The target is IMP dehydrogenase from Halobacteria.

Target sequence: MMEEIELPEERREEVLNTLDADELEVSEIMTPADEIVALSTTKSVDENIEQIRNTPHTRFPLVGDALTDFVGIVYSPSIITHFEDLHDGTKTLADIAAPAMTVASDTNVSDAFDQFQTEAQEVALVVQDGEIVGLLTATDALEAVMGQLEGPLDTGTL

Starting binder sequence: ESYFEKKINKAVEKMEGSFTNEEKVEILEEIERRYRRKYKRLRRKILKRIEESIEKGEPNPFWYDLYDKYLKESPKQMEFLRKLIEFFRNQ

Predicted complex (target, then binder):
């Protein structure tokens, strides 16, 4: 008895192809600008410390009046290290801030993670049409990449 | 339910009624192999970054903390796949 059975291999490849890496964009995983907790150069050290106490993050944008006045990234343990200098005015938060990179909002998350690695940066400002629209950490990018699966033919280069 | 789990469960849903449990296991094992290769590449890249920072005399705990949290131990995604494979093997 000859029975024509649809090839399971074609069905297997169809299933595997649904698992191709999505073109997940930075804008889909970023912290939107209106949700960013930022420190301010116009606030006292104590006011800024109180804002840090209310959030589990360790890296904070330092701004003037708004994100358009971005100064740098403050690592909250550095505030402890420099506590006396900050309180007596010998140092400002700007003095202990580090740079951030920028990434376009439509950047593929995998490419953004590669950029974090090549630039050795931990935080990116997300930009769209010349405006800061969000914040992305290398941690967030890695988590997103870990949640993706490469397609059946994508082996990358060693 | 994570994005990864949603994506895998959607693939399993597509296999319902068309694949035996043994065939589902074979597909899930291929998915696990591909993910394991990806995981090893990510781990290697991060370790290289850590090594380079140490060689330059500029150790950066951020990259070590990422490695320690996500890449030192077997990732949750592989644990999810392993449990799902075991489920279909025992049916």

All structures and all effects on binding described here come from computation rather than from experiment.

The first mutant changes the binder's Ile27 to Val and Tyr35 to Arg, and ranks far lower than the starting design, which remains the baseline. In the baseline, both residues lie in helix 2: Ile27 rests against target Arg12, while Tyr35 hydrogen-bonds to the backbone of target Met146 and leans on Leu149. The mutant cannot be placed on the target with confidence, so its contacts offer no explanation.

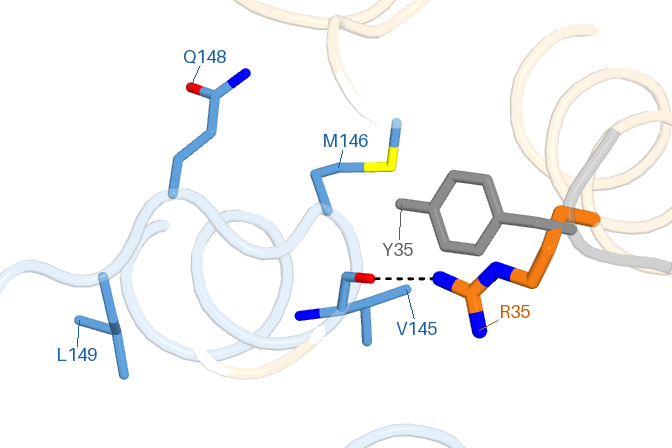
Tyr35 to Arg near target Val145, Met146, Gln148 and Leu149, with the old side chain gray, the new one orange and target residues blue. Each close-up shows one of several predicted models, with close polar atoms joined by dashes; only those that persist from model to model count as bonds in the text.

Met15 to Arg, Glu26 to Trp and Lys38 to Glu together are predicted to diminish binding. Position 15, in helix 1, loses its hydrophobic contact with target Val15. In helix 2, Glu38 gives up lysine's hydrogen bonds to the target backbone at Val145 and Gln148, bonding to Ser110 instead. Trp26 finds a greasy patch including target Ile5, Leu7, Val15 and Leu16, but the binder shifts position, and the new contacts apparently do not repay the losses.

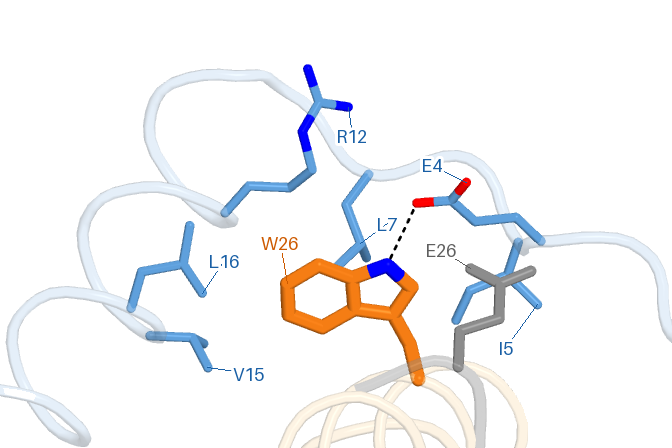
Glu26 to Trp near target Ile5, Leu7, Arg12, Val15 and Leu16, with the old binder laid onto the new pose.

With Ser18 to Lys, Glu30 to Gln and Lys45 to Leu, the ranking is about level, and the baseline stays. The loop residue at 18 loses its hydrogen bond to target Arg11, and position 30 remains marginal. Position 45 trades a salt bridge with target Asp114 for hydrophobic contact with Leu158. Either these interactions matter little or the changes cancel.

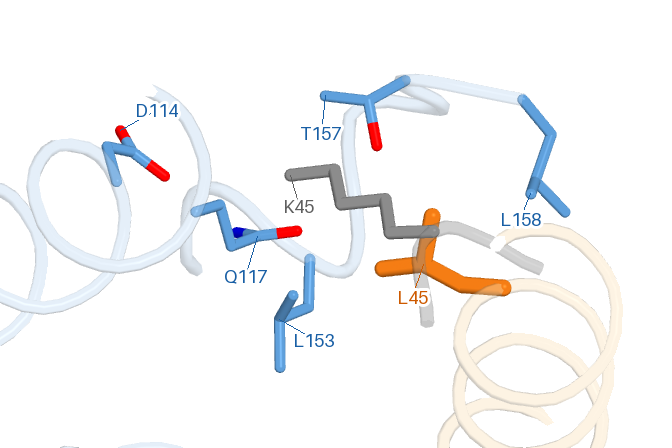
Lys45 to Leu near target Asp114, Gln117 and Leu158.

Tyr35 to Trp with Ile46 to Trp comes out far behind in the prediction. Trp35 keeps the hydrogen bond to the target's Met146 backbone but loses Leu149. Trp46, farther along helix 2, retains target Phe113 and adds Leu142. Binder Arg33 also ends up near target Arg12, pairing like charges. The bulky rings may fit poorly, though the contacts do not clearly explain so large a drop.

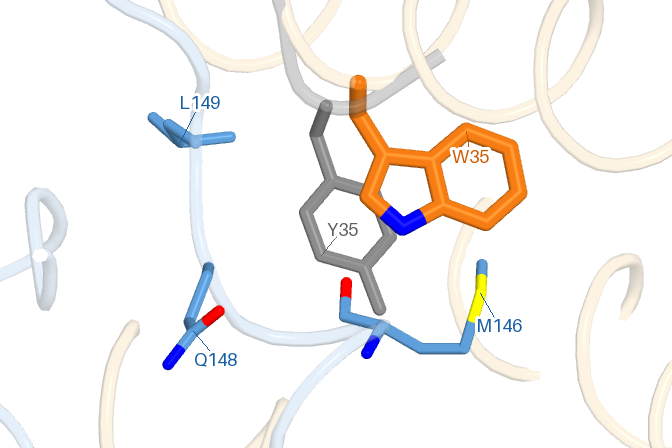
Tyr35 to Trp near target Met146, Gln148 and Leu149.

A mutant carrying Glu23 to Asp and Tyr35 to Glu ranks lower. Asp23 picks up a contact with target Leu7, whereas Glu35 makes no lasting contact with the target. The second mutation is the likelier cause, since a carboxylate prefers water to the nonpolar surface that the ring covered.

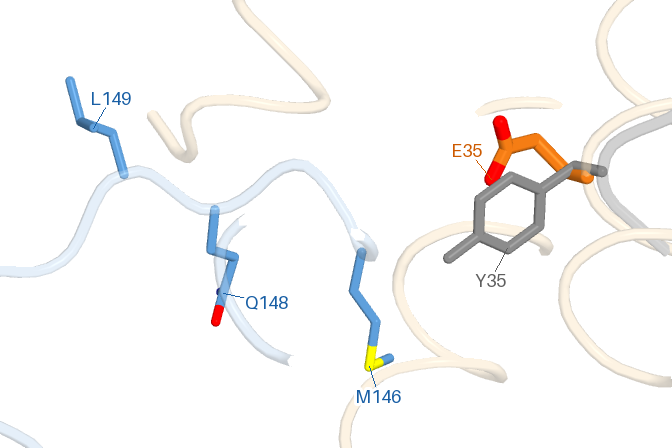
Tyr35 to Glu near target Met146, Gln148 and Leu149.

Combining Glu30 to Asp, Arg34 to Ala and Tyr35 to Arg is predicted to diminish binding sharply. Asp30 forms a salt bridge with target Arg12, and Ala34 loses only glancing contacts. Arg35 hydrogen-bonds to the target backbone at Met146 and Gln148 and still reaches Leu149. These contacts look favorable and do not explain the result. Both mutants containing Arg35 fare badly, however, suggesting that a partly buried charge costs more here than its hydrogen bonds return.

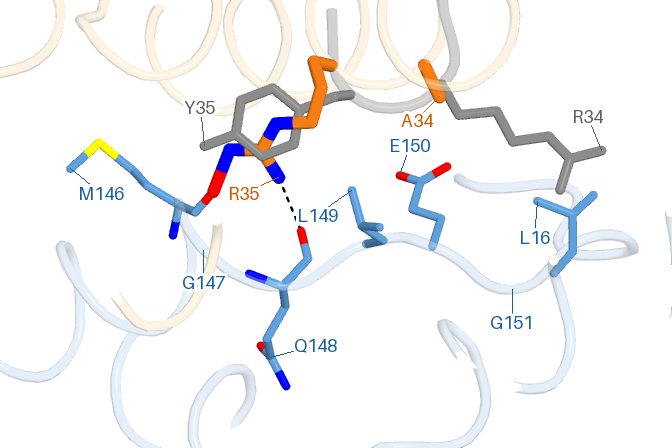
Tyr35 to Arg and Arg34 to Ala near target Leu16 and the stretch from Met146 to Gly151.

Tyr35 to Phe with Pro75 to Ala is predicted to boost binding, and this mutant becomes the baseline. Without the hydroxyl, position 35 loses its hydrogen bond, but the ring now lies along target Gly147, Gln148 and Leu149. Ala75, in helix 3, gives up proline's contact with target Met146. Closer packing of the ring could explain the gain, but so could replacing proline with a residue that favors helices.

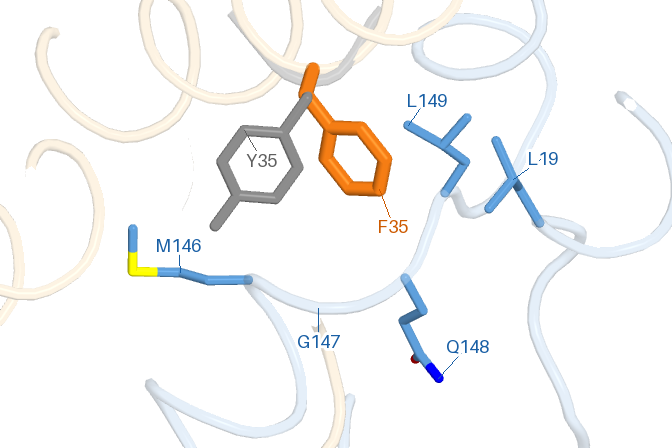
Tyr35 to Phe near target Leu19, Met146, Gly147, Gln148 and Leu149.

Against this new baseline, Glu30 to Arg with Leu66 to Val ranks lower. Glu30 forms a salt bridge with target Arg12 in the baseline; Arg30 pairs with target Glu9 instead, but brings its positive charge close to Arg12. In helix 3, Leu66 fits against target Phe113, Ala138 and Leu142, while the shorter valine only grazes Thr139 and Leu142. Repulsion and lost hydrophobic packing may both contribute.

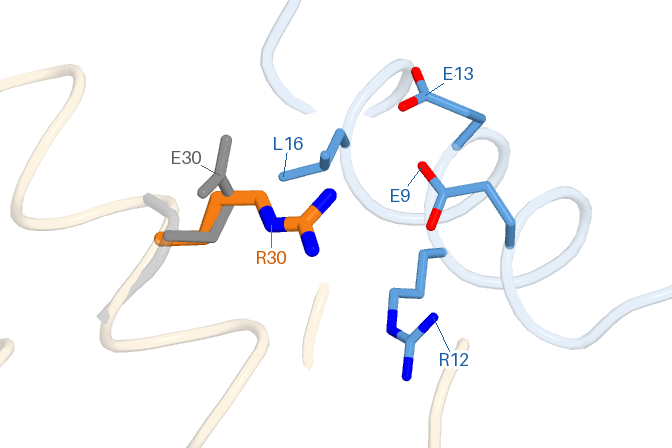
Glu30 to Arg near target Glu9, Arg12, Glu13 and Leu16.

Lys7 to Arg, Ser18 to Glu and Lys69 to Ala come out ahead in the prediction, and all three enter the baseline. Arg7, in helix 1, keeps the salt bridge to target Asp22 and hydrogen-bonds to the backbone at Leu19, Asp20 and Gly147. Its branched guanidinium thus spans two target segments, where lysine reached only the one around Asp20. Glu18 replaces a backbone hydrogen bond to target Arg11 with a salt bridge. Ala69 surrenders a salt bridge with target Glu143 and most of its packing, so the other two mutations are the more plausible sources of the gain.

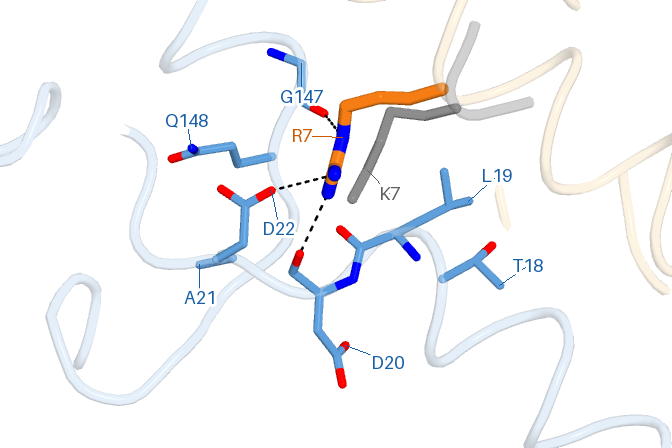
Lys7 to Arg near target Thr18, Leu19, Asp20, Asp22 and Gly147.

Glu23 to Phe with Asp65 to Gln leaves predicted binding essentially unchanged, and neither is kept. Phe23 gains contact with target Arg12. Gln65, in helix 3, removes a negative charge near target Glu122 and hydrogen-bonds to Arg59. Both look helpful, but interactions exposed to water often add little, which may be the case here.

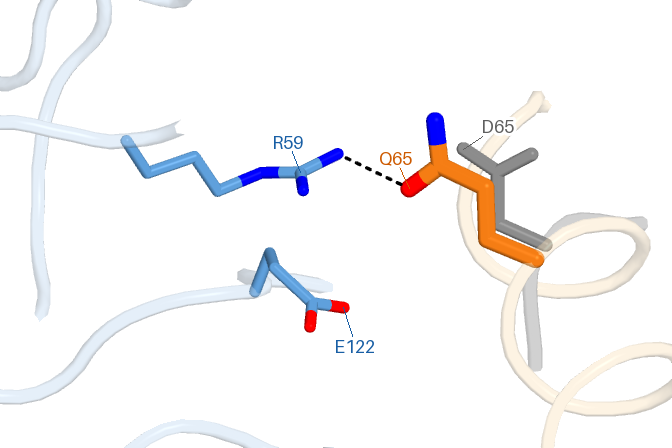
Asp65 to Gln near target Arg59 and Glu122.

The loop mutations Glu18 to Asp and Phe19 to Arg also rank about even with the baseline, which stands. The shorter acid preserves the salt bridge to target Arg11. Position 19 exchanges packing against target Arg11, Arg12 and Val15 for a hydrogen bond to the Arg11 backbone, with like charges close together. A new salt bridge from binder Lys14 to target Glu14 may offset that cost.

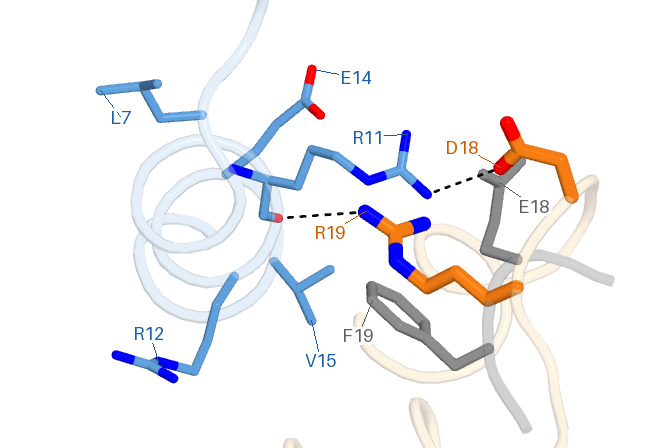
Phe19 to Arg and Glu18 to Asp near target Arg11, Arg12, Glu14 and Val15.

For Met15 to Tyr with Phe62 to Leu, the prediction is again a tie, and the baseline is retained. Tyr15 keeps target Val15 and adds Glu14. In helix 3, Leu62 holds on to target Ala120, Gln121 and Glu122 but lets go of Phe116, Gln117 and Ala138. Binder Leu66 picks up Ala138, perhaps compensating for the smaller neighbor.

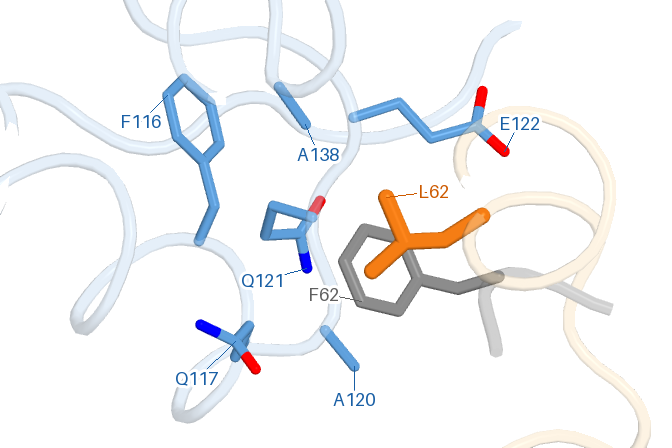
Phe62 to Leu near target Phe116, Gln117, Ala120, Gln121, Glu122 and Ala138.

Ile27 to Ala with Phe35 to Thr falls behind in the prediction. Ala27 still touches target Arg12, but Thr35 merely brushes Met146 and Leu149, leaving the ring's site largely empty. Binder Ile8 and Ala11 also lose target Leu19, and Arg7 loses its hydrogen bond to Asp20. This suggests that the ring helps seat helix 1 as well.

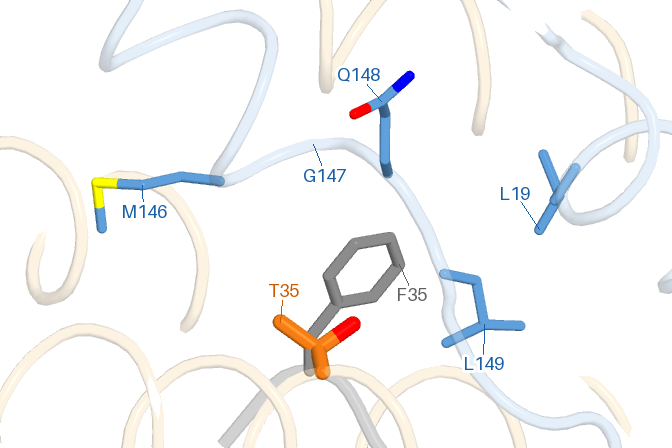
Phe35 to Thr near target Leu19, Met146, Gly147, Gln148 and Leu149.

Glu30 to Ser with Arg34 to Gln makes little difference to the ranking and is not carried forward. Ser30 no longer reaches target Leu16, while Gln34 lies against Leu149 just as arginine does. Neither original charge appears essential in this baseline.

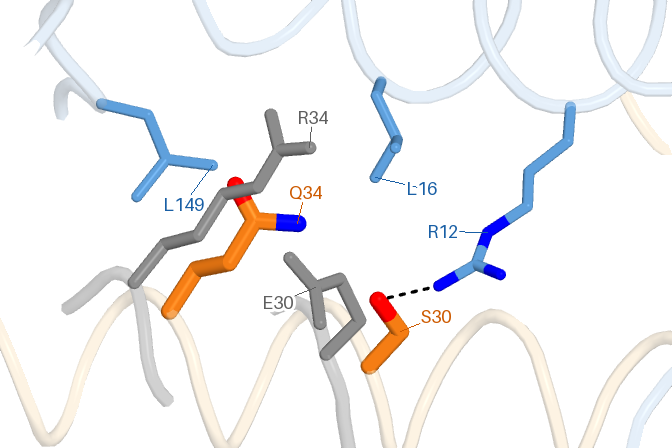
Arg34 to Gln and Glu30 to Ser near target Arg12, Leu16 and Leu149.

Tyr3 to Gln, Lys14 to Phe and Glu73 to Lys together are predicted to diminish binding. Near the start of helix 1, Tyr3 nestles among target Leu24, Ala144, Gly147 and Gln148, whereas glutamine makes only faint contact with Leu24 and Ile29. Phe14 adds target Val15 to its neighbors, and Lys73 removes a like-charge pairing with target Glu143. Since those two changes look benign, losing the aromatic ring at position 3 is the leading explanation.

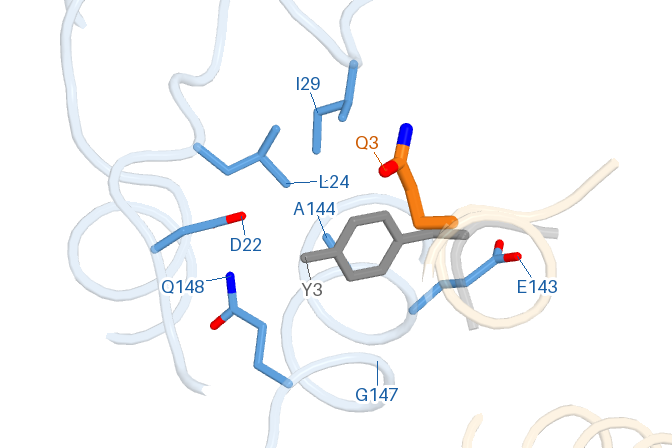
Tyr3 to Gln near target Leu24, Ile29, Ala144, Gly147 and Gln148.

The mutant with Phe35 to Pro, Phe62 to Val and Glu73 to Lys ranks much lower. Pro35 abandons target Gly147, Gln148 and Leu149, and may distort helix 2 because proline cannot donate a backbone hydrogen bond. Val62 retains only target Glu122, and Lys73 still touches Glu143 and Met146. Stripping aromatic packing from two helices at once probably outweighs the salt bridges gained elsewhere.

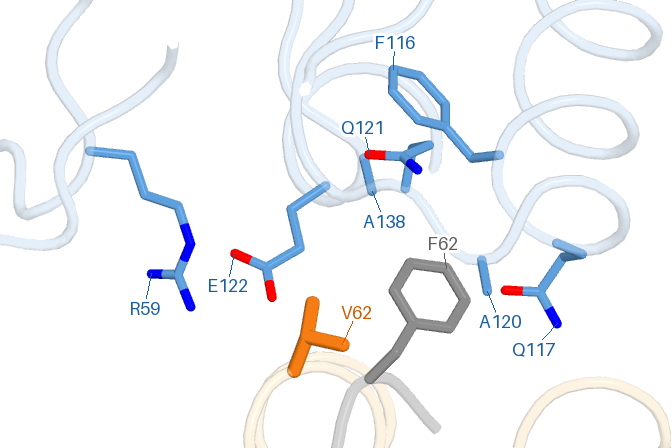
Phe62 to Val near target Phe116, Gln117, Ala120, Gln121, Glu122 and Ala138.

Arg7 to Trp, Phe35 to Thr and Ala69 to Trp come out far behind in the prediction. Trp7 still lies against target Leu19 but loses arginine's backbone hydrogen bonds and its salt bridge to Asp22. Thr35 makes no stable contact. Trp69 spreads over target Thr139, Leu142, Glu143 and Met146 without rescuing the design. The drop exceeds that of the earlier Thr35 mutant, consistent with Arg7's polar network being valuable, although the accompanying mutations differ.

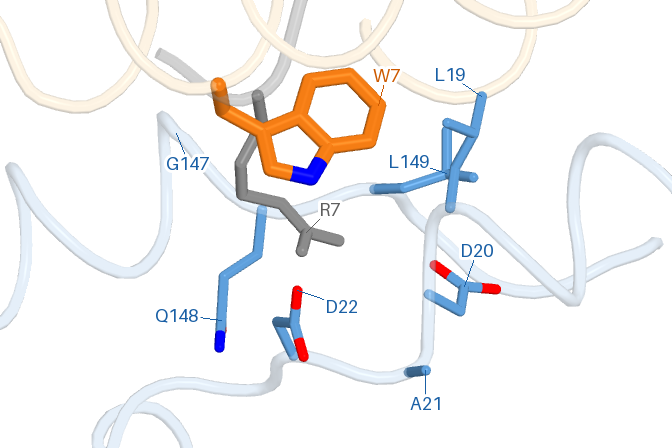
Arg7 to Trp near target Leu19, Asp20, Asp22 and Gly147.

Arg34 to Ile with Phe62 to Trp is predicted to diminish binding greatly. Ile34 keeps target Leu149, and Trp62 covers nearly the same target surface as phenylalanine while hydrogen-bonding to the Gln121 backbone. Elsewhere, binder Leu42 loses target Phe113 and binder Glu30 loses Leu16. The contacts do not account for the size of the drop; an oversized ring at 62 or a beta-branched residue in helix 2 might disturb the fit.

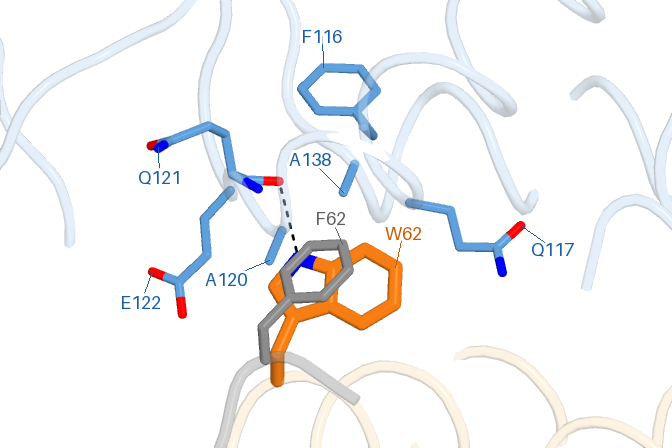
Phe62 to Trp near target Phe116, Gln117, Ala120, Gln121, Glu122 and Ala138.

The best design overall ranks higher than the start and has a confidently predicted interface. It carries Lys7 to Arg, Ser18 to Glu, Tyr35 to Phe, Lys69 to Ala and Pro75 to Ala.

Final binder sequence: ESYFEKRINKAVEKMEGEFTNEEKVEILEEIERRFRRKYKRLRRKILKRIEESIEKGEPNPFWYDLYDAYLKESAKQMEFLRKLIEFFRNQ

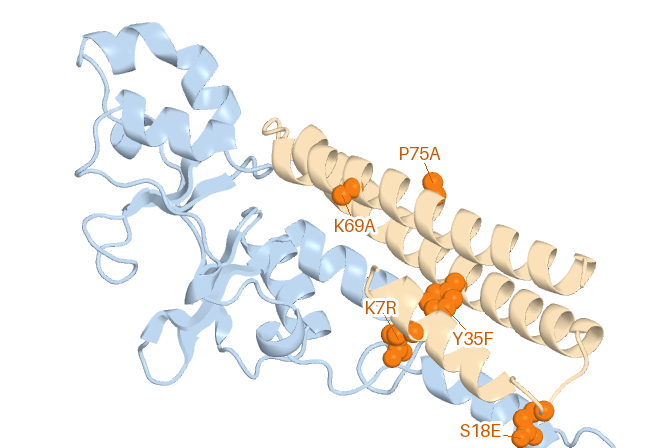
The whole final complex, with the target pale blue, the binder pale orange and the side chains that differ from the start as orange spheres.

The predictions favor a binder that covers this target's nonpolar patches with side chains of well-matched size, though every mutant combines mutations and single-position lessons remain inferences. The clearest preference is phenylalanine at binder position 35, against target Gly147 to Leu149. Mutants with charged residues, threonine, proline or tryptophan there all rank lower. Position 62, facing target Phe116, Ala120 and Ala138, suits phenylalanine and tolerates leucine, while valine and tryptophan appear only in much lower-ranked mutants. An aromatic ring at 3, beside target Leu24 and Ala144, and leucine at 66, against target Phe113 and Leu142, also seem worth keeping.

Among polar contacts, the predictions favor arginine at 7 to engage target Asp22 and the nearby backbone, lysine at 38 for the target backbone at Val145 and Gln148, and an acid at 18 opposite target Arg11. Binder positions 19, 23, 45 and 65 appear more forgiving, as do 30 and 34 with neutral polar replacements. What the predictions disfavor is emptying the aromatic sites, putting charge at 35, or adding bulk simply to touch more of the target.